The target is 2'-deoxynucleoside 5'-phosphate N-hydrolase 1 from a bacterium of the PVC group.

Target sequence: MRFFLAGIMQGSNRGDTLEEQDYRGQLTKLLNEYFQGSEIYDPLQGNEGSLGYNDETARATFVGHNQMCREVDVVVAYVPEASMGTAIEIWEAYSHGKVVISISPLARNWVIRLCSHYVCEDLAAFEAALSSQQIQQTISEQLT

The binder is a nanobody, numbered sequentially along its chain rather than by an antibody scheme.

Starting sequence: EVQLVESGGGLVQAGGSLRLSCVASGITIEDHTMAWYRQPPGNERDWVATIQGSFKLEADSVKGRFTVSRDNAKNTLYLQMNSLEPEDTATYYCWDEKNQIWGQGTLVTVSS

Predicted structure:
Amino acid sequence: MRFFLAGIMQGSNRGDTLEEQDYRGQLTKLLNEYFQGSEIYDPLQGNEGSLGYNDETARATFVGHNQMCREVDVVVAYVPEASMGTAIEIWEAYSHGKVVISISPLARNWVIRLCSHYVCEDLAAFEAALSSQQIQQTISEQLT
Amino acid sequence: EVQLVESGGGLVQAGGSLRLSCVASGITIEDHTMAWYRQPPGNERDWVATIQGSFKLEADSVKGRFTVSRDNAKNTLYLQMNSLEPEDTATYYCWDEKNQIWGQGTLVTVSS
Repeated sequence: MRFFLAGIMQGSNRGDTLEEQDYRGQLTKLLNEYFQGSEIYDPLQGNEGSLGYNDETARATFVGHNQMCREVDVVVAYVPEASMGTAIEIWEAYSHGKVVISISPLARNWVIRLCSHYVCEDLAAFEAALSSQQIQQTISEQLT
Repeated sequence: EVQLVESGGGLVQAGGSLRLSCVASGITIEDHTMAWYRQPPGNERDWVATIQGSFKLEADSVKGRFTVSRDNAKNTLYLQMNSLEPEDTATYYCWDEKNQIWGQGTLVTVSS
């Protein structure tokens, strides 16, 4: 099963706290634990300098990631705050019949509410939903 | 100095096959996110395939026909292209995400 980790503003050198910077590692660990043989794409791995990209590189990265969201099985979106880039990734996955799991307190935001198959408030809720098999059931129901 | 050099392009008949190579120098690509993009004549650069560790994904338009792979001993990224169609005509570019570098591109022309 192939996962795409969508999310915002969580670079290790962007002034965020270390805990906030570690959410991608936490997601990868949880997905590996609960989904044997999963393949996980982290779009921020090696892209810590993306704010300095020229337009050609930025376009290729942006378009490539959006197209990948159309082709993976599941997008797991970490959205603690509104993000236009993450919203586009969610839409690309949802509109192409892919599963979207959102981790966000923004439950009334239209992108989160209407384009997610399951919404968790935070990482602790996501772990609990994995432990109770709710995430796995959602994925199974949507991909069949 | 860090460079990516693509090769293996050329003229091929529809239904044929080509293997593109992207040789990296000045870096080791083993742990890098690498990708192939293509730019059809008169169009923007489009994503073709990505590799990150064991993760591999190809665009829907080439799925089942193209395969991305990496040979760490040769520090080389490959794109195996089978069942080529005229719509696959483009300049193909190798991309190293970690170092933010493009190769120079290699032209693939598929004649009908």

The site on the target combines a strand surface (R2 and E39 to Y41), a loop running from D42 to Y53, and a helix face from E56 to E71. The nanobody's CDR2 covers the strands and nearby target M68, while CDR3 reaches toward the loop. Framework residues Y37, W47 and W102 lie along the helix, and binder R45 forms a salt bridge with target E56. The structures and all effects on binding come from a prediction model, so they are presumably sensible estimates, but none has been measured. Each design is compared with the parent sequence, meaning the best one so far.

The first design is F55W, in CDR2. Binder F55 rests against target R2, E39, I40, Y41, M68 and V72, where the strands meet the helix. The swap is predicted to diminish binding sharply. No reliable pose emerges, so new contacts cannot be read, but the larger indole may not fit the space that holds a phenyl ring. The starting sequence remains the parent.

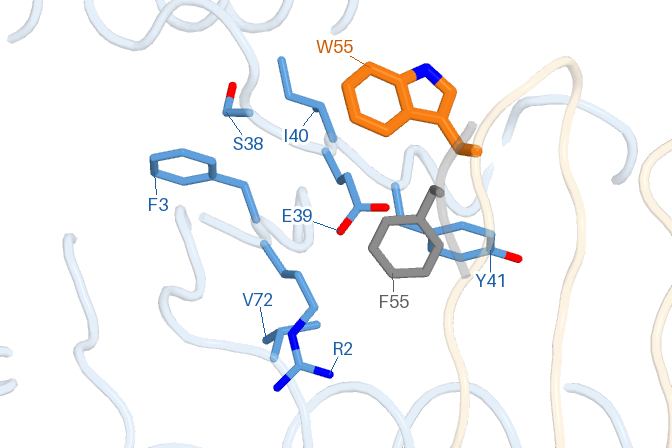
Close-up of F55W, with the old side chain in gray, the new one in orange, and target residues including R2, E39, Y41 and V72 in blue. Each close-up shows one of several predicted models, with close polar atoms joined by dashes; the description keeps to bonds found in a majority of the models.

F55G+Q100I removes the same ring and changes CDR3 Q100, which lies against target Y53. Predicted binding is essentially unchanged, and neither swap is kept. G55 only grazes target E39 and Y41, while I100 still meets Y53. Binder W47 gains contact with target E71 and binder L57 with target V72, but binder E97 loses its hydrogen bond to target Y41. The added packing, or I100 itself, may offset the missing ring.

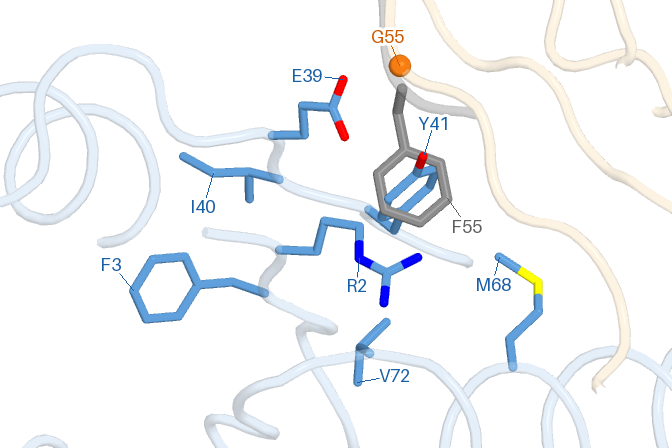
The F55G swap beside target R2, E39, Y41, M68 and V72.

D31E lengthens an acidic CDR1 residue that just brushes target Q45. This is predicted to be neutral. E31 makes the same glancing contact, suggesting that an extra methylene matters little at the rim of the interface. The parent keeps D31.

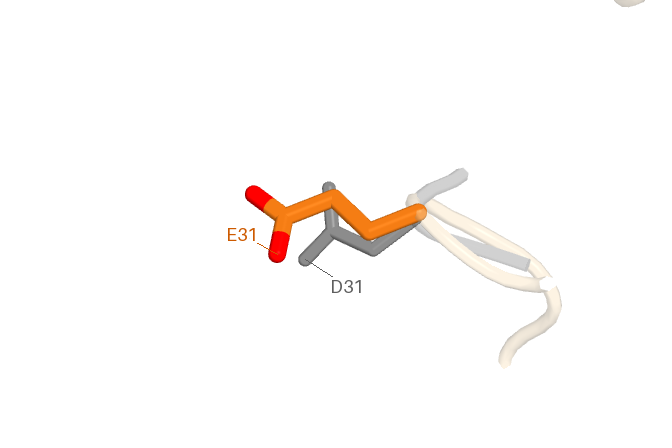
The D31E swap, with no target residue near enough to be drawn.

F55Y+E97I adds a hydroxyl to the ring lying on the target strands and replaces CDR3 E97, which hydrogen bonds to target Y41 and N47. The design ranks far worse and is dropped. Its placement on the target is uncertain. Burying a hydroxyl and losing the glutamate's hydrogen bonds are both plausible costs, which this pair cannot separate.

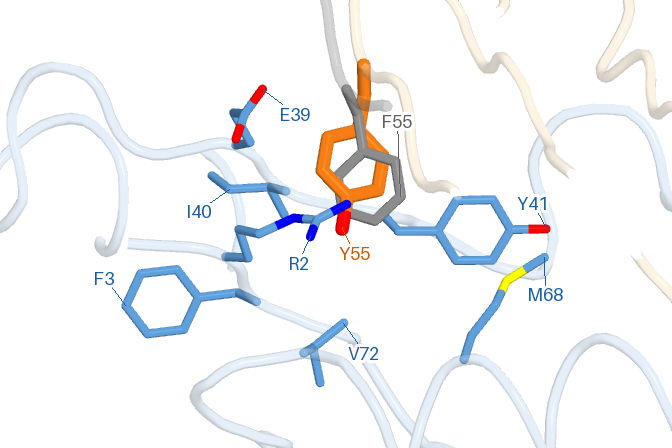
F55Y with target R2, E39, I40, Y41 and M68.

F55K puts a flexible, positively charged chain where the phenyl ring touches target R2, Y41, M68 and their neighbors. Predicted binding is greatly reduced, so F55 stays. There is no dependable structure to inspect, though a charge would probably be poorly accommodated between hydrophobic side chains and the target's arginine.

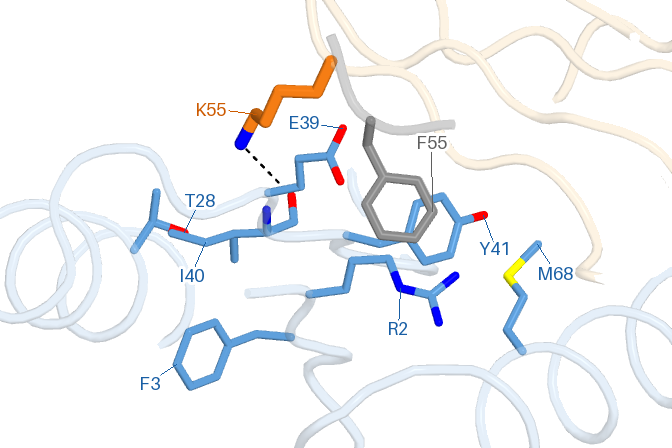
F55K with target R2, F3, E39, Y41 and M68.

K98Y+Q100M changes CDR3, where K98 skims target G46 and Q100 leans on target Y53. It ranks about level with the parent sequence and is not adopted. Y98 settles against target G46 and forms a backbone-to-backbone hydrogen bond with it, while M100 touches target G49 as well as Y53. The extra contacts bring no evident gain, perhaps because this loop is fairly exposed.

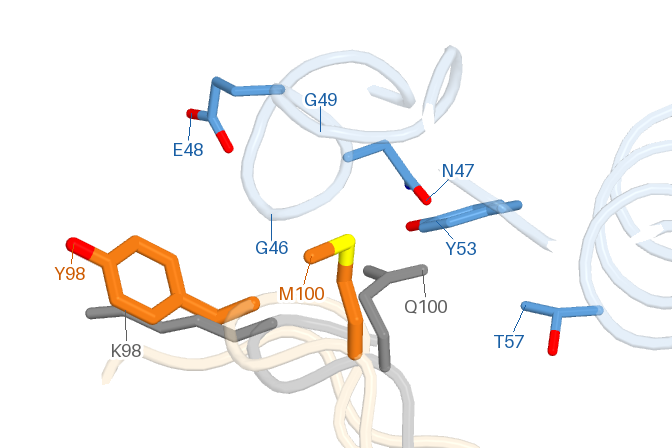
K98Y+Q100M alongside target G46, N47, G49 and Y53.

In F55Y+K98R, tyrosine again replaces the phenylalanine at the junction of the target's strands and helix, and arginine replaces the lysine that lightly touches target G46. The pair is expected to hurt badly and is discarded. The complex cannot be modelled with confidence. Both tyrosine designs behave alike, which casts suspicion on the hydroxyl, although F55Y is not tested alone.

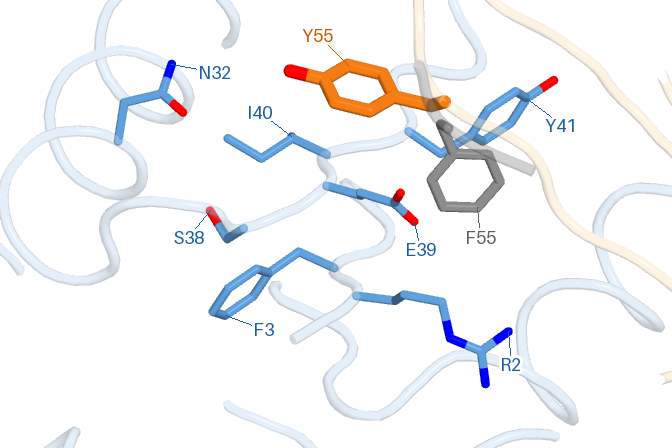
F55Y near target R2, S38, E39, I40 and Y41.

L57W enlarges a CDR2 leucine that sits against target R2, M68 and E71. The swap is predicted to be deleterious, and the parent keeps L57. No trustworthy pose is found. A likely explanation is that a rigid indole crowds the space between the target helix and R2.

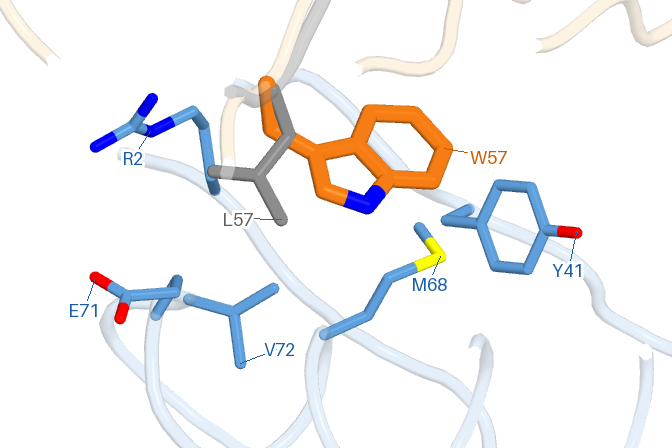
L57W laid onto the parent's pose, with target R2, Y41, M68, E71 and V72.

T33V+F55P alters CDR1 T33, which contacts target Y41, together with F55 and its broad footprint on the target strands. It ranks worse and is set aside. V33 still touches Y41, but P55 reaches only target E39. Elsewhere, binder E44 meets target R59 and binder W47 meets target E71. Since a design with glycine at 55 is tolerated, ring loss may not be the whole cause; proline's backbone constraint or the valine could contribute.

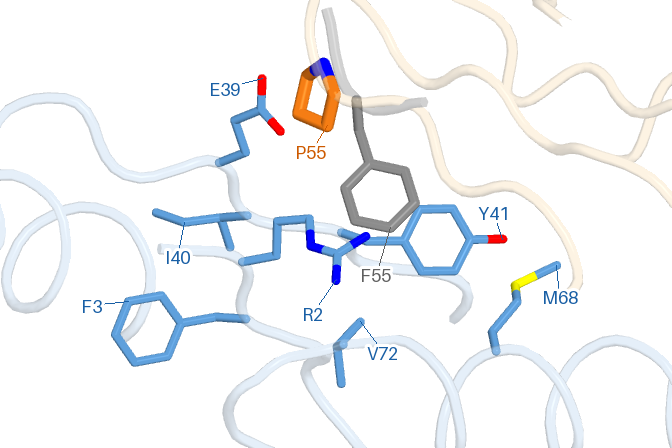
F55P among target R2, E39, Y41, M68 and V72.

T33E+F55I places an acid at the position touching target Y41 and a branched aliphatic chain where the ring spans the target surface from R2 to V72. Predicted binding is reduced, leaving the parent sequence in place. The pose is too uncertain to assign contacts. Either a partly buried charge at 33 or a poor shape match at 55 could be responsible.

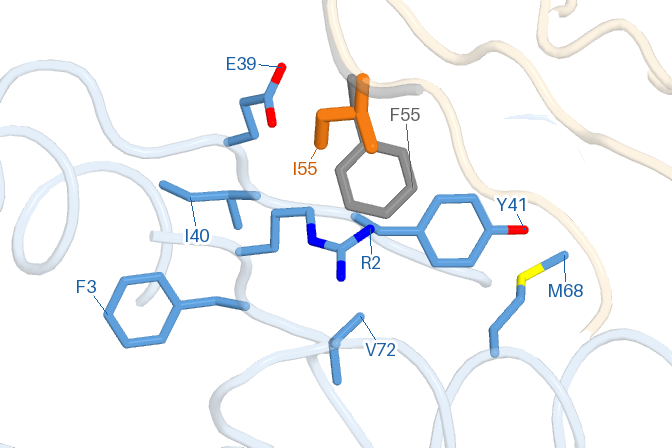
F55I with target R2, I40, Y41, M68 and V72.

F55K+E58K introduces lysines in CDR2, replacing the ring over target Y41 and M68 and a glutamate in marginal contact with target E71. The combination is predicted to diminish binding strongly and is not kept. Again no convincing pose appears. F55K alone behaves similarly, so any attraction between K58 and target E71 seems insufficient to rescue it.

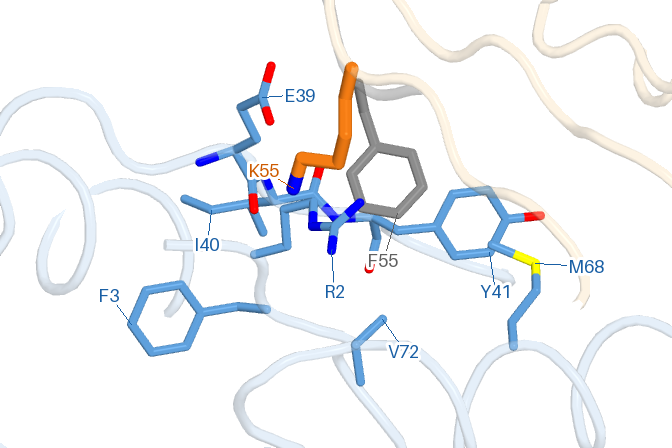
F55K laid onto the parent's pose, with target R2, E39, Y41 and M68.

S54T adds a methyl group to a CDR2 serine at the fringe of target E39. The ranking hardly moves, and S54 stays. T54 touches E39 just as lightly, so the methyl probably finds little to pack against or collide with.

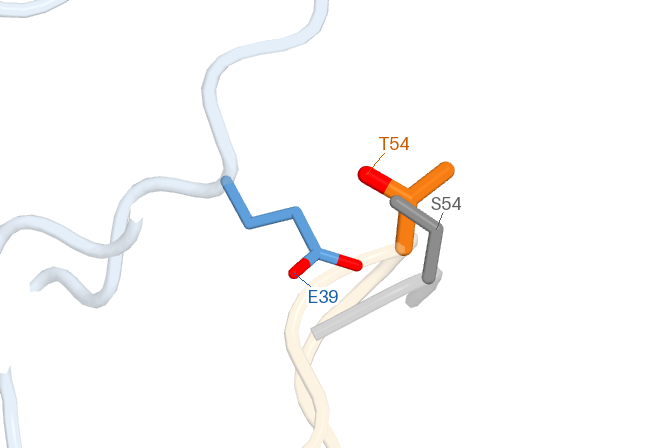
S54T next to target E39.

T33S removes a methyl group from the CDR1 threonine resting on target Y41. The swap is predicted to boost binding, and this design becomes the parent sequence. S33 makes only faint contact with target Y41 and Q45, so added packing does not explain the gain. A smaller, unbranched residue may let the surrounding interface settle more comfortably around Y41.

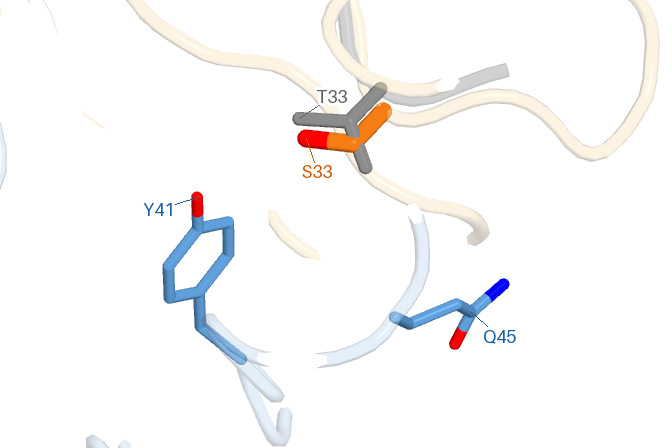
T33S beside target Y41 and Q45.

T28I+S33T changes binder T28, which has no persistent target contact, and restores threonine where S33 grazes target Y41 and Q45. It ranks far worse, so the parent keeps T28 and S33. I28 also stays clear of the target, while T33 presses on Y41 again. Binder E97 gains packing with target N47, and binder Q100 with target T57. Undoing T33S probably accounts for some of the loss, but an indirect effect of I28 on CDR1 is also possible.

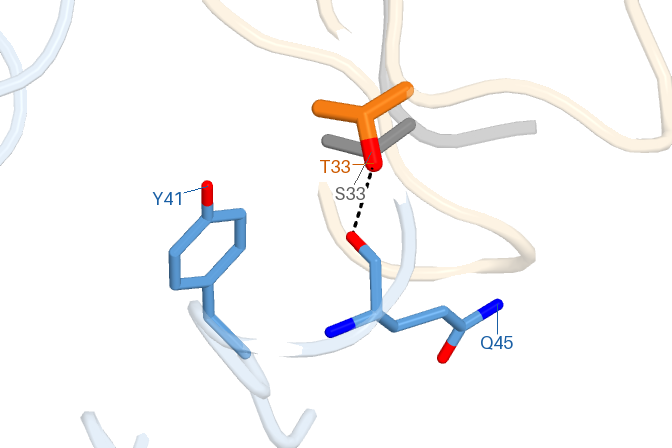
S33T beside target Y41 and Q45.

L57I moves the branch point of the leucine that contacts target R2, M68 and E71. This is expected to hurt and is not carried forward. I57 retains those partners and adds target V72, and binder K98 gains a backbone hydrogen bond with target G46. However, binder F55 loses contact with target M68. Branching closer to the backbone may disturb how residues 55 and 57 share this patch.

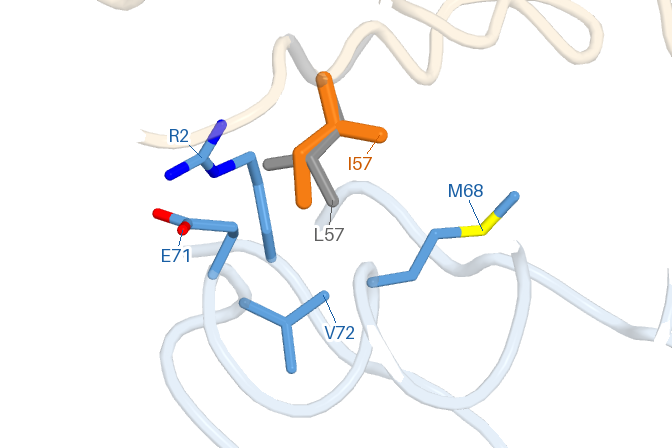
L57I with target R2, M68, E71 and V72.

Q52K replaces a CDR2 glutamine that lies against target Y41 and Q45 and hydrogen bonds to the backbone of target D42. Predicted binding is much reduced, and Q52 stays. K52 keeps both packing partners but hydrogen bonds to Q45 instead. Binder T50 loses target Y41, and binder F55 loses target I40 and V72. A new hydrogen bond from binder S33 to target Y41 does not compensate, nor does packing of binder W95 and E97 on target T61 and N47, respectively. The glutamine's bond to the backbone may be what holds CDR2 in register.

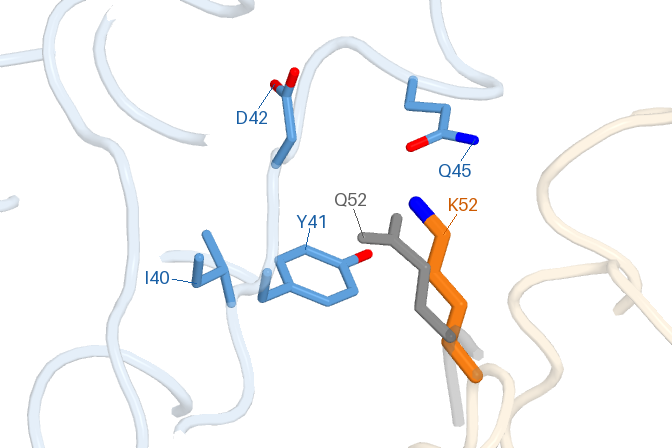
Q52K with target I40, Y41, D42 and Q45.

K56N+E97P changes CDR2 K56, in slight contact with target R2 and E39, and CDR3 E97, which hydrogen bonds to target Y41 and N47. The pair is predicted to be beneficial, and both swaps enter the parent sequence. N56 makes backbone hydrogen bonds to target R2 and E39. P97 gives up the glutamate's hydrogen bonds and nestles against target G46 and N47. Binder W95 now reaches target Y53, and the backbones of binder K98 and target G46 hydrogen bond. Removing a positive charge near target R2 may let CDR2 approach, and proline may steady CDR3, but neither swap can be credited alone.

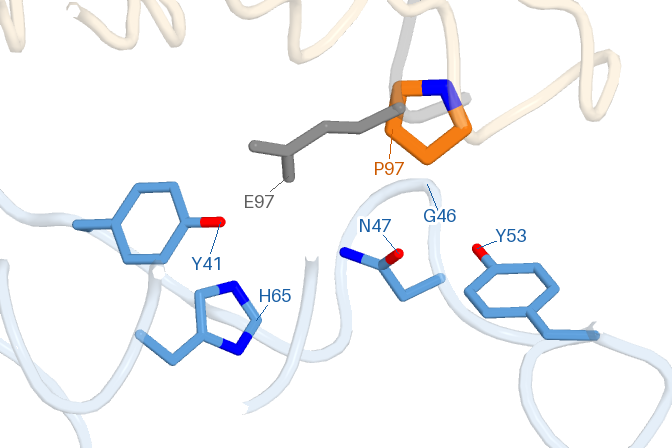
E97P with target Y41, G46, N47 and Y53.

The best design overall is T33S+K56N+E97P, which ranks far better than the start and has a confidently predicted interface.

Final sequence: EVQLVESGGGLVQAGGSLRLSCVASGITIEDHSMAWYRQPPGNERDWVATIQGSFNLEADSVKGRFTVSRDNAKNTLYLQMNSLEPEDTATYYCWDPKNQIWGQGTLVTVSS

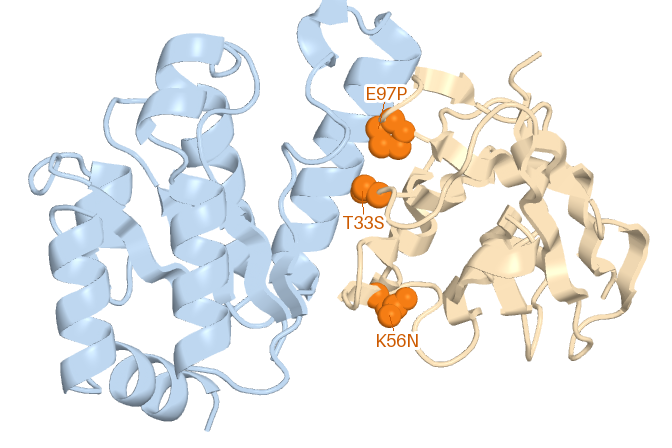
The whole final complex, with the target in pale blue, the binder in pale orange, and the side chains of T33S, K56N and E97P as orange spheres.

Against this target, the predictions favor a closely fitted hydrophobic patch in CDR2, with binder F55 and L57 covering the surface around target R2, Y41, M68 and V72. Tryptophan at either position, lysine at 55 and isoleucine at 57 are each predicted to weaken binding. Designs with tyrosine, proline or isoleucine at 55 also rank worse, though all carry a second swap, and only the glycine design holds level. Binder position 52 favors glutamine, whose neutral amide can bond to the target D42 backbone, over lysine. Position 33, beside target Y41, does best with a small serine.

The predictions also favor binder N56 and P97 taken together, with backbone hydrogen bonds to the target's strands and loop, and binder W95 against target Y53. Along the target helix, the modelled interface rests on binder aromatics Y37, W47 and W102 and on salt bridges from binder E44, R45 and K63 to target R59, E56 and E71, respectively; none of these binder positions is varied here. The swaps tried at rim positions 31 and 54, and at 98 and 100 together, make little difference. Extra contacts alone are a poor guide, and the main thing to avoid is added bulk or positive charge in the CDR2 patch.